Designing a minibinder against a phospholipid-binding protein

The target is a phospholipid-binding protein from Lactobacillaceae.

Target sequence: MQIKTNFSNNTIPDQYGCNVASDNLNHGINQTSFPFTVTNLPKDSRYLSWTLIDYDTIPIFGFAWIHWSVTDYPVTSDNLTIESNFSQLATIPQGRNSLDSLIQDLREPLWKGRKFRQSLTTHYSGPRPKDGIHHYRLSVYAMDSALNLEAGFGLNELMNRIDNVTITETSQNLLYERRP

Starting binder sequence: QSLPLSPALSEAYAVMILEIGLTVAEEEGIDPDDVTLNNVRDFMKKHPERYQSTPFLRGALEFAERVADYFSD

Predicted complex (target, then binder):
Amino acid sequence: MQIKTNFSNNTIPDQYGCNVASDNLNHGINQTSFPFTVTNLPKDSRYLSWTLIDYDTIPIFGFAWIHWSVTDYPVTSDNLTIESNFSQLATIPQGRNSLDSLIQDLREPLWKGRKFRQSLTTHYSGPRPKDGIHHYRLSVYAMDSALNLEAGFGLNELMNRIDNVTITETSQNLLYERRP
Amino acid sequence: QSLPLSPALSEAYAVMILEIGLTVAEEEGIDPDDVTLNNVRDFMKKHPERYQSTPFLRGALEFAERVADYFSD
Repeated sequence: MQIKTNFSNNTIPDQYGCNVASDNLNHGINQTSFPFTVTNLPKDSRYLSWTLIDYDTIPIFGFAWIHWSVTDYPVTSDNLTIESNFSQLATIPQGRNSLDSLIQDLREPLWKGRKFRQSLTTHYSGPRPKDGIHHYRLSVYAMDSALNLEAGFGLNELMNRIDNVTITETSQNLLYERRP
Repeated sequence: QSLPLSPALSEAYAVMILEIGLTVAEEEGIDPDDVTLNNVRDFMKKHPERYQSTPFLRGALEFAERVADYFSD
């Protein structure tokens, strides 16, 4: 099983990141998820789950930044394309991202920011690094059964149960840099 | 002098910064709903005897500066 993108130099295109006009961002966050293809799925695959995690935030904030998580995506062939903007259009469960964190509370007027973020915390949140190129690790899990997690699930709820249903997994680093 | 950063330590710094925000609102006469991270950072620098007296407090100020820089445009 492999991940395929058409991304030049494995770099997330700007239309899915922060290097766009502010009118295309919701409070500095791009909500338009990037497309990707999963090829050579095992024949017993019923569902996919995936995560998008930035580990380069650990030296900055002390923890990794969750940008996106999805569970129970239905497998319909051995080659699947997740389309552009799937995150906003989908009805299947998506997990909490790190916009739901105390660290993100510090970005806005300290007590106002949470209200606008409620609509952003359970979907794709685009890369917005400050300190050069970050590595966003896309991990895809082919599963033989559904997890039936609720929307807004924690990453721990997904990862604690994933081994019970995983047939195979594959991962790839995607790159992004915020322009000055 | 800075403590090693961990998830627990970064949370403790964030909580302290939010609590200092309430003090900033009261002493600077700012609406609590309008207090920013920059207000807290500047207040901690203005009062080093209160907010730079221990390794934890110096670490909280360094963390506030780092987060403010990271989220800046």

All structures and binding effects described here are predicted by computation, and none has been measured.

The first variant, P7L/V15A/R66M, gives a predicted loss against the starting binder, our reference until something improves on it. In the reference, binder Pro7 rests on target Gly62, Val15 grazes target Leu102, and Arg66 hydrogen-bonds to the backbone of target Pro59 and Ile60. A methionine side chain cannot replace those bonds, which may contribute, but the variant has no reliably modelled position on the target.

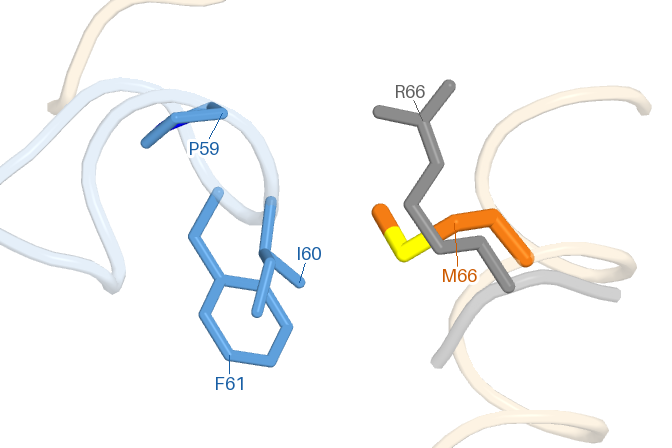
R66M near target Pro59, Ile60 and Phe61, with the old side chain in gray, the new one in orange and target residues in blue. In every panel, a dashed line is a polar contact in that particular model; only those that persist from model to model count as bonds in the text.

V35L/R66M/D69E brings a large predicted loss. Binder Val35 normally makes a backbone-to-backbone hydrogen bond with target Leu110, while Asp69 only brushes target Lys130. Arg66 is removed again, and leucine might disturb the loop at 35, but the modelled complex is too uncertain to separate these effects.

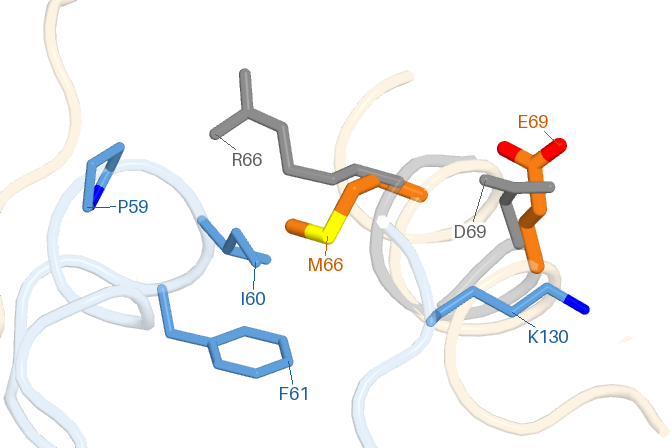
R66M and D69E with target Pro59, Ile60, Phe61 and Lys130.

With E11S/L18E/L22I, a loss is predicted. These positions lie on the binder's first helix, where Glu11 meets target Leu102, Leu18 meets target Leu106, Leu110 and Trp111, and Leu22 shares that tryptophan. No dependable placement emerges, though a carboxylate at 18 would plausibly be costly in such nonpolar surroundings.

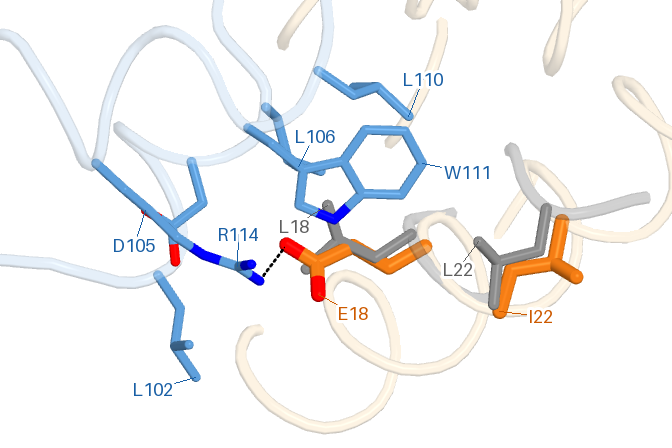
L18E and L22I beside target Leu102, Leu106, Leu110 and Trp111.

S10Y/T36Y also yields a predicted loss. Binder Ser10, on the first helix, hydrogen-bonds to the backbone of target Phe61, and loop residue Thr36 lightly touches target Leu110. Tyrosine holds its hydroxyl much farther out than serine and probably cannot make the same bond, although the new contacts remain unresolved.

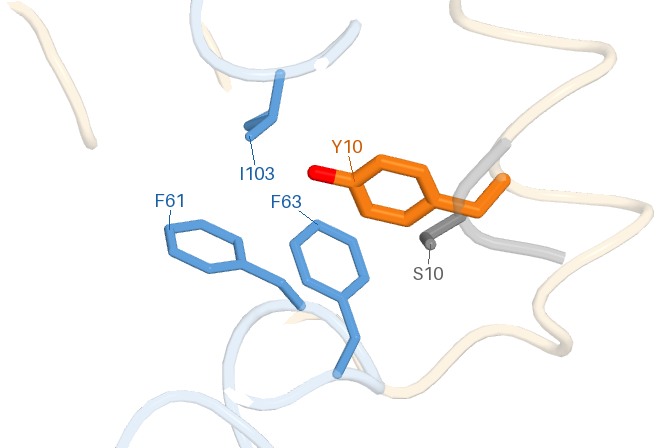
S10Y near target Phe61, Phe63 and Ile103.

For D33Y/F63W/F71D, the predicted loss is large. In the reference, binder Asp33 lies against target Lys112. On the binder's third helix, Phe63 contacts target Ile103, and Phe71 contacts target Ile103, Gln104 and Arg107. Crowding at 63 or a charge replacing the ring at 71 could spoil this packing, but the variant cannot be placed with confidence.

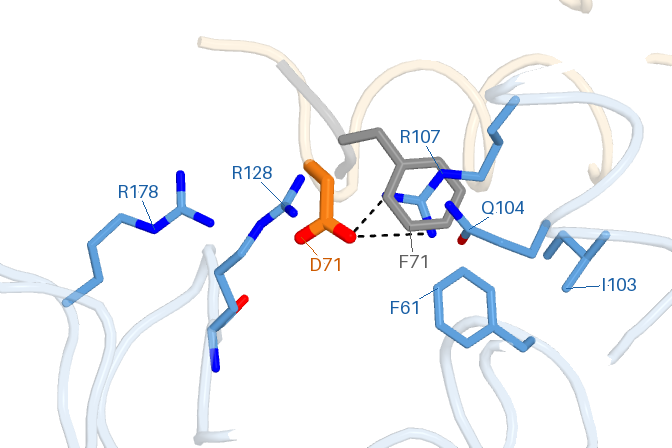
F71D among target Phe61, Ile103, Gln104 and Arg107.

V67I/S72D leaves predicted binding essentially unchanged, so the reference stays. On the third helix, Ile67 covers target Phe61 and Leu106 just as valine does, suggesting room for an extra carbon. In the binder's tail, Asp72 gives up serine's bonds to target Lys130 and Arg178, but its backbone and that of Asp69 now bond to Lys130, perhaps in compensation.

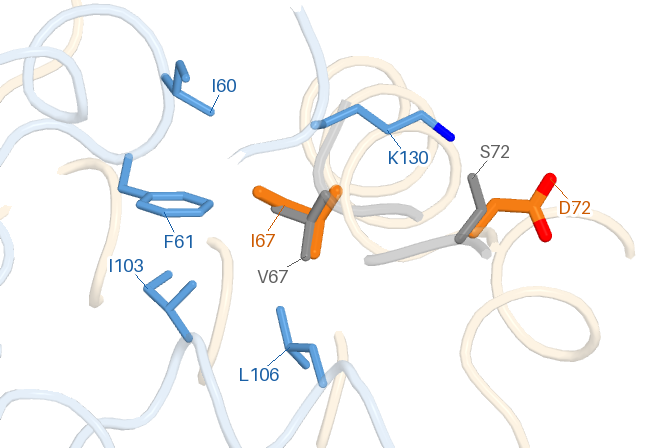
V67I and S72D with target Phe61, Leu106 and Lys130.

L22R/Q52P produces a large predicted gain and becomes the reference. Binder Arg22 keeps leucine's contact with target Trp111, and arginine can pair favorably with an aromatic ring, though here it also approaches the like charge of target Arg114. Position 52 has no steady target contact before or after, but proline may stiffen its loop. Either mutation could be responsible.

The surrounding interface shifts too. Binder Ala14 now reaches target Leu106, and Leu18 adds target Leu102 and Asp105. Meanwhile, binder Glu11 leaves target Leu102, and Asp33 and Asp34 let go of target Lys112.

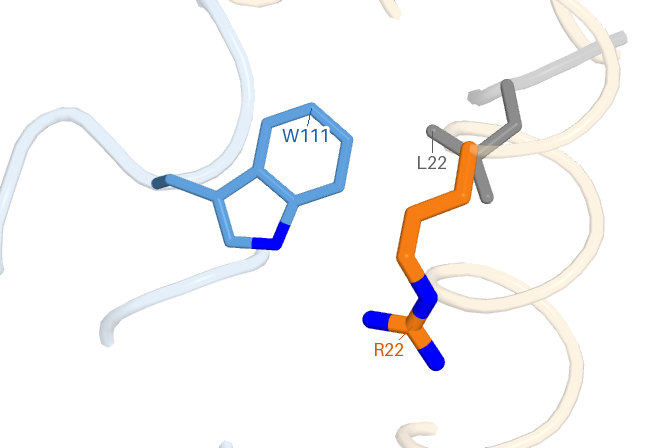
L22R beside target Trp111.

Against this new reference, P7L/L37F/D73G shows a large predicted loss. Binder position 7 switches from target Gly62 to target Phe63. On the second helix, Leu37 contacts target Glu108 and Leu110, whereas Phe37 holds only Glu108, adding a backbone hydrogen bond. Binder Val35 also stops packing against Leu110, and position 73 remains marginal. Poorer coverage of target Leu110 is one possible cause.

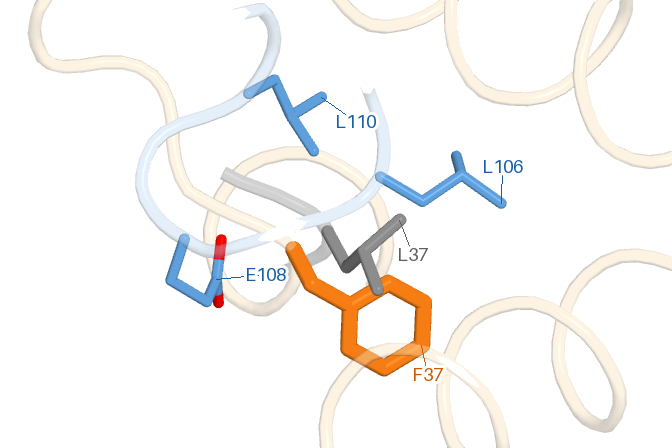
L37F near target Leu106, Glu108 and Leu110.

A predicted loss follows from L5F/D34A. Binder Leu5, in the opening loop, lies across target Phe61 and Gly62, while phenylalanine sits on target Ile60 instead. Position 34 skims target Pro109 either way. The visible difference is therefore at 5, where the ring may fit less well.

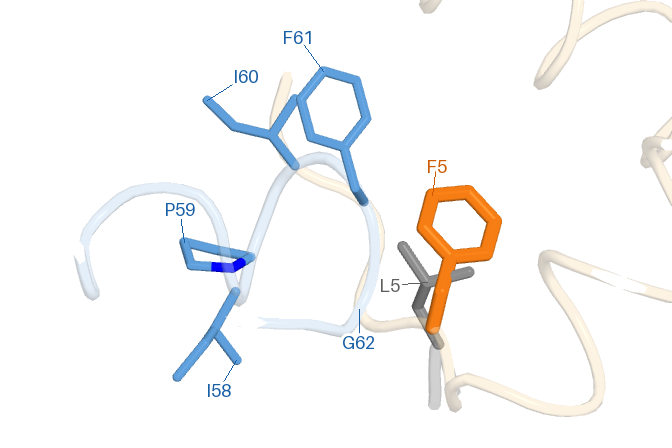
L5F alongside target Ile60, Phe61 and Gly62.

L5S/Y70A results in a large predicted loss. Binder Ser5 keeps none of leucine's contacts. On the third helix, Tyr70 spans target Ile60, Phe61, Pro129 and Lys130, but alanine reaches only Phe61. Binder Pro7 and Val35 lose packing as well. Shortening both side chains likely uncovers more surface than a new contact between binder Leu3 and target Pro59 can offset.

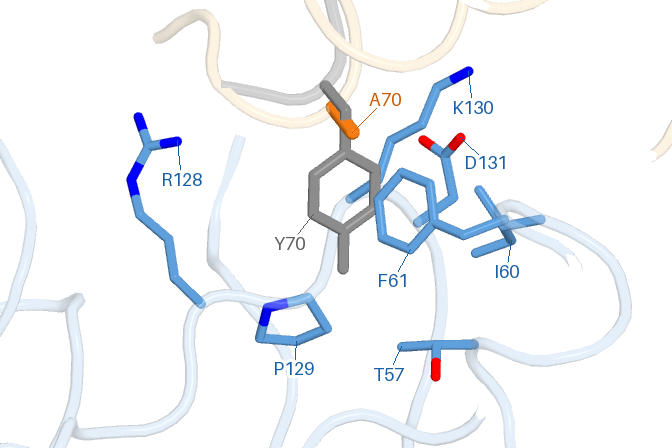
Y70A with target Ile60, Phe61, Pro129 and Lys130.

A68G/S72N comes out as a predicted loss. Glycine removes binder Ala68's light contact with target Leu106 and Glu108 and may loosen the third helix. Binder Ser72 hydrogen-bonds to target Arg128 and Lys130 in this reference, whereas Asn72 leans on target Arg107 and Glu108. Binder Leu37 also loses its packing, so the disturbance seems to spread beyond the mutated sites.

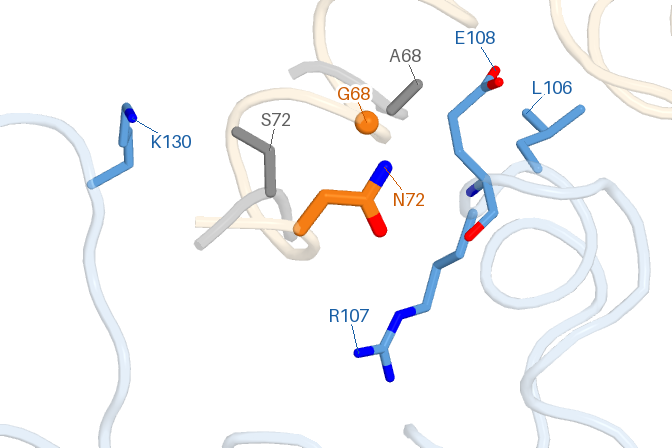
S72N and A68G near target Leu106, Arg107, Glu108 and Lys130.

For F71L/S72D, the prediction is about level, and neither mutation is carried forward from this variant. Binder Leu71 retains target Gln104, Arg107 and the backbone bond to Arg128, but lacks the ring's contacts with target Phe61 and Trp65. Asp72 drops the bond to target Lys130, and binder Ala14 leaves target Leu106. Binder Tyr70 may compensate by bonding to the Lys130 backbone and touching target Asp131.

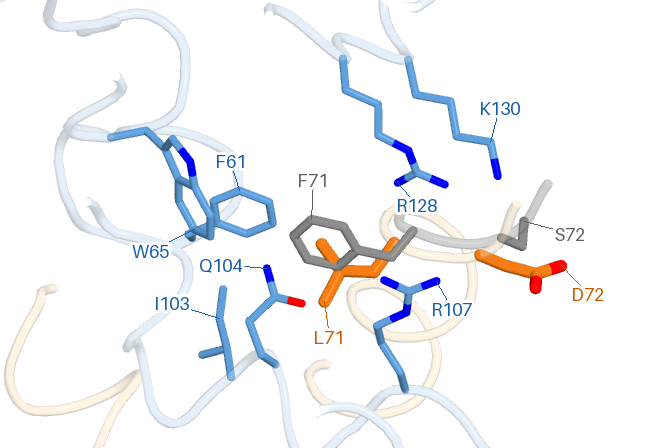
F71L and S72D among target Phe61, Trp65, Gln104, Arg107, Arg128 and Lys130.

S6T/L37R registers a predicted loss. Binder position 6 hardly touches target Gly62 with either residue. Arg37 contacts target Glu108 and bonds to it through the backbone, but forms no salt bridge and gives up target Leu110. A nearby opposite charge apparently does not make up for leucine's nonpolar fit.

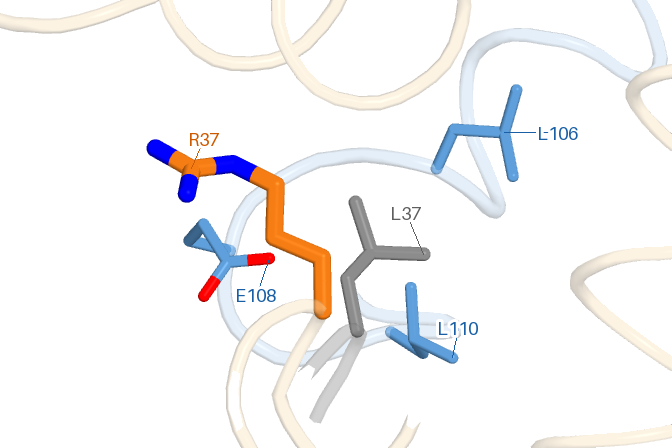
L37R beside target Leu106, Glu108 and Leu110.

S10N/L37V leads to a large predicted loss. Binder Asn10 preserves the bond to the backbone of target Phe61, yet binder Leu5 and Phe63 both come away from that residue. Val37 bonds to target Glu108 through the backbone but misses Leu110, while binder Thr36 and Ala68 also settle against Glu108. Weaker packing on either Phe61 or Leu110 could explain the result.

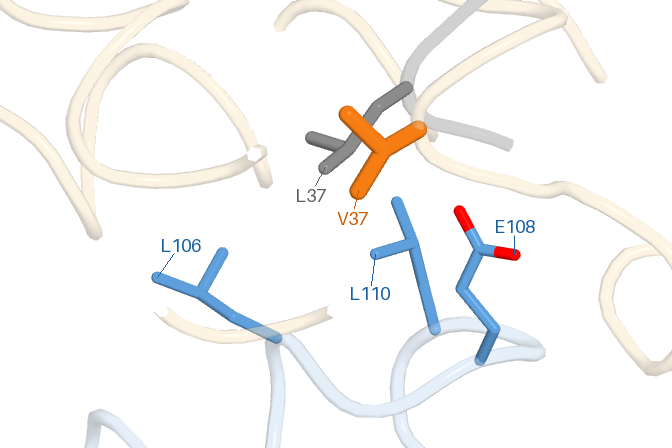
L37V with target Leu106, Glu108 and Leu110.

R22L/S72D incurs a predicted loss. The restored binder Leu22 still touches target Trp111, but Val35 loses its packing against target Leu110, and Asp72 lacks serine's bond to target Lys130. Since S72D also appears in two neutral variants, this hints that Arg22 is useful despite its positively charged neighbor, without isolating its effect.

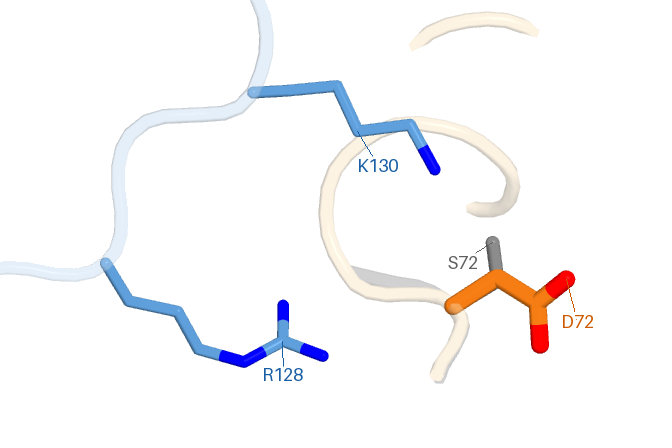
S72D near target Arg128 and Lys130.

L3E/D34N/F71L delivers a predicted gain, and all three mutations enter the reference. Binder Leu71 trades the ring's contacts with target Phe61 and Trp65 for Ile103, keeps target Gln104, Arg107 and Arg128, and adds a backbone bond to Arg107. Binder Asp73 gains a salt bridge to that arginine and Tyr70 reaches target Asp131, although Ala14 loses target Leu106 and Arg66 loses its bond to target Ile60.

The smaller leucine may let the tail settle more favorably. However, F71L is neutral when paired with S72D, so the other mutations may matter. Their contacts offer no explanation: binder position 3 has no steady partner, and 34 still only grazes target Pro109.

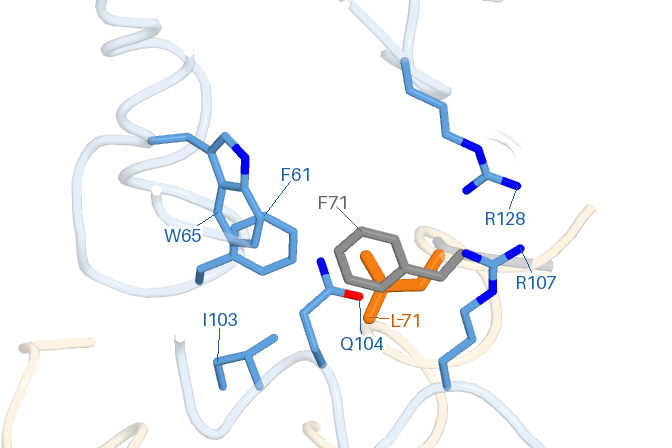
F71L among target Phe61, Trp65, Ile103, Gln104, Arg107 and Arg128.

Relative to the updated reference, S6A/A64R gives a predicted loss. Binder Arg64, on the third helix, keeps alanine's contact with target Leu106 and adds a bond to its backbone, while Pro7, Ser10 and Ala14 pick up packing. Yet binder positions 5, 6 and 7 all leave target Gly62. That displacement may outweigh the additions, though the contacts give no clear answer.

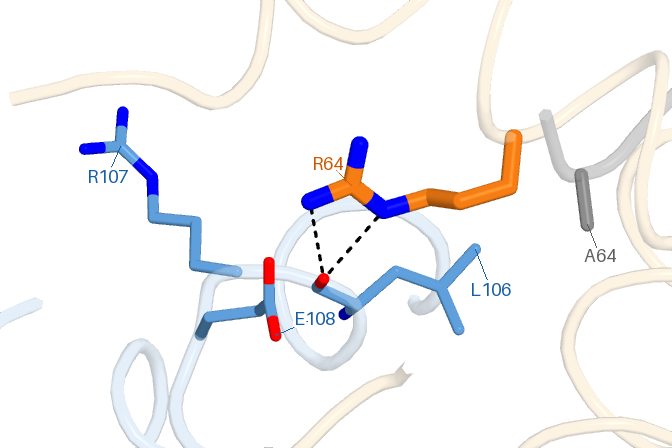
A64R beside target Leu106, Arg107 and Glu108.

With V35G/S72W comes a large predicted loss. In the reference, binder Val35 pairs its backbone with target Leu110 and nestles against Leu110 and Trp111, while Ser72 bonds to target Arg128 and Lys130. Glycine removes a side chain and frees the loop, and tryptophan puts bulk in place of a small hydroxyl. Both could hurt, but there is no trustworthy model of the new contacts.

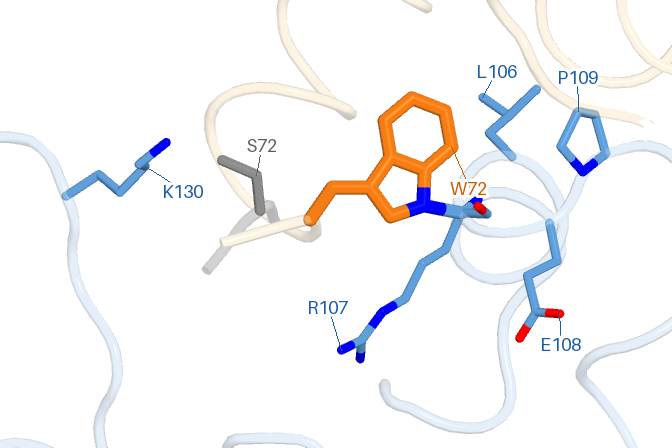
S72W near target Arg107, Glu108, Pro109 and Lys130.

The best design overall carries L3E/L22R/D34N/Q52P/F71L. It shows a large predicted gain over the start and has a confidently modelled interface.

Final binder sequence: QSEPLSPALSEAYAVMILEIGRTVAEEEGIDPDNVTLNNVRDFMKKHPERYPSTPFLRGALEFAERVADYLSD

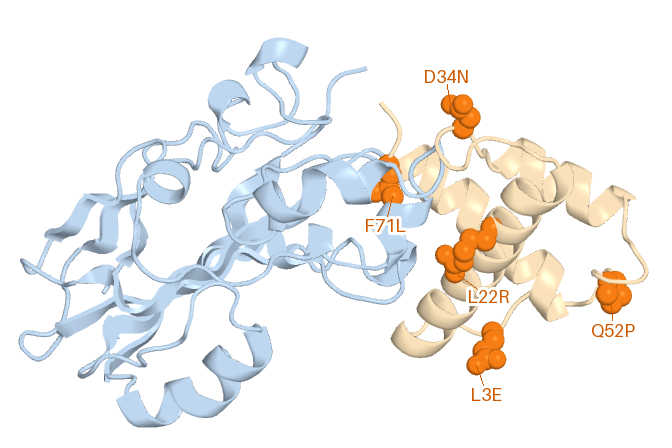
The whole final complex, with the target in pale blue, the binder in pale orange and side chains that differ from the start as orange spheres.

The predictions favor a binder that covers the target's nonpolar patch of Leu102, Leu106, Leu110 and Trp111 with aliphatic side chains, notably binder Leu18, Val35 and Leu37. Variants with phenylalanine, arginine or valine at 37 all lose that position's contact with Leu110 and fare worse, always alongside other mutations. Arginine at binder position 22, next to target Trp111, is favored in combination with Pro52.

Around target Phe61 and Gly62, the predictions favor binder Leu5 and Pro7, a small hydrogen-bonding serine at 10, hydrophobic Phe63, valine or isoleucine at 67, and a broad Tyr70 ring that extends to target Pro129 and Lys130. At the binder's end, they favor a hydrophobic residue at 71, serine at 72 (with aspartate sometimes tolerated), and an acidic Asp73 facing target Arg107 and Arg128. Because the mutations come in groups, the cautions are inferences: avoid charges at binder positions 18 and 71, avoid trimming 5, 35 or 70, and avoid bulky rings at 10 and 72.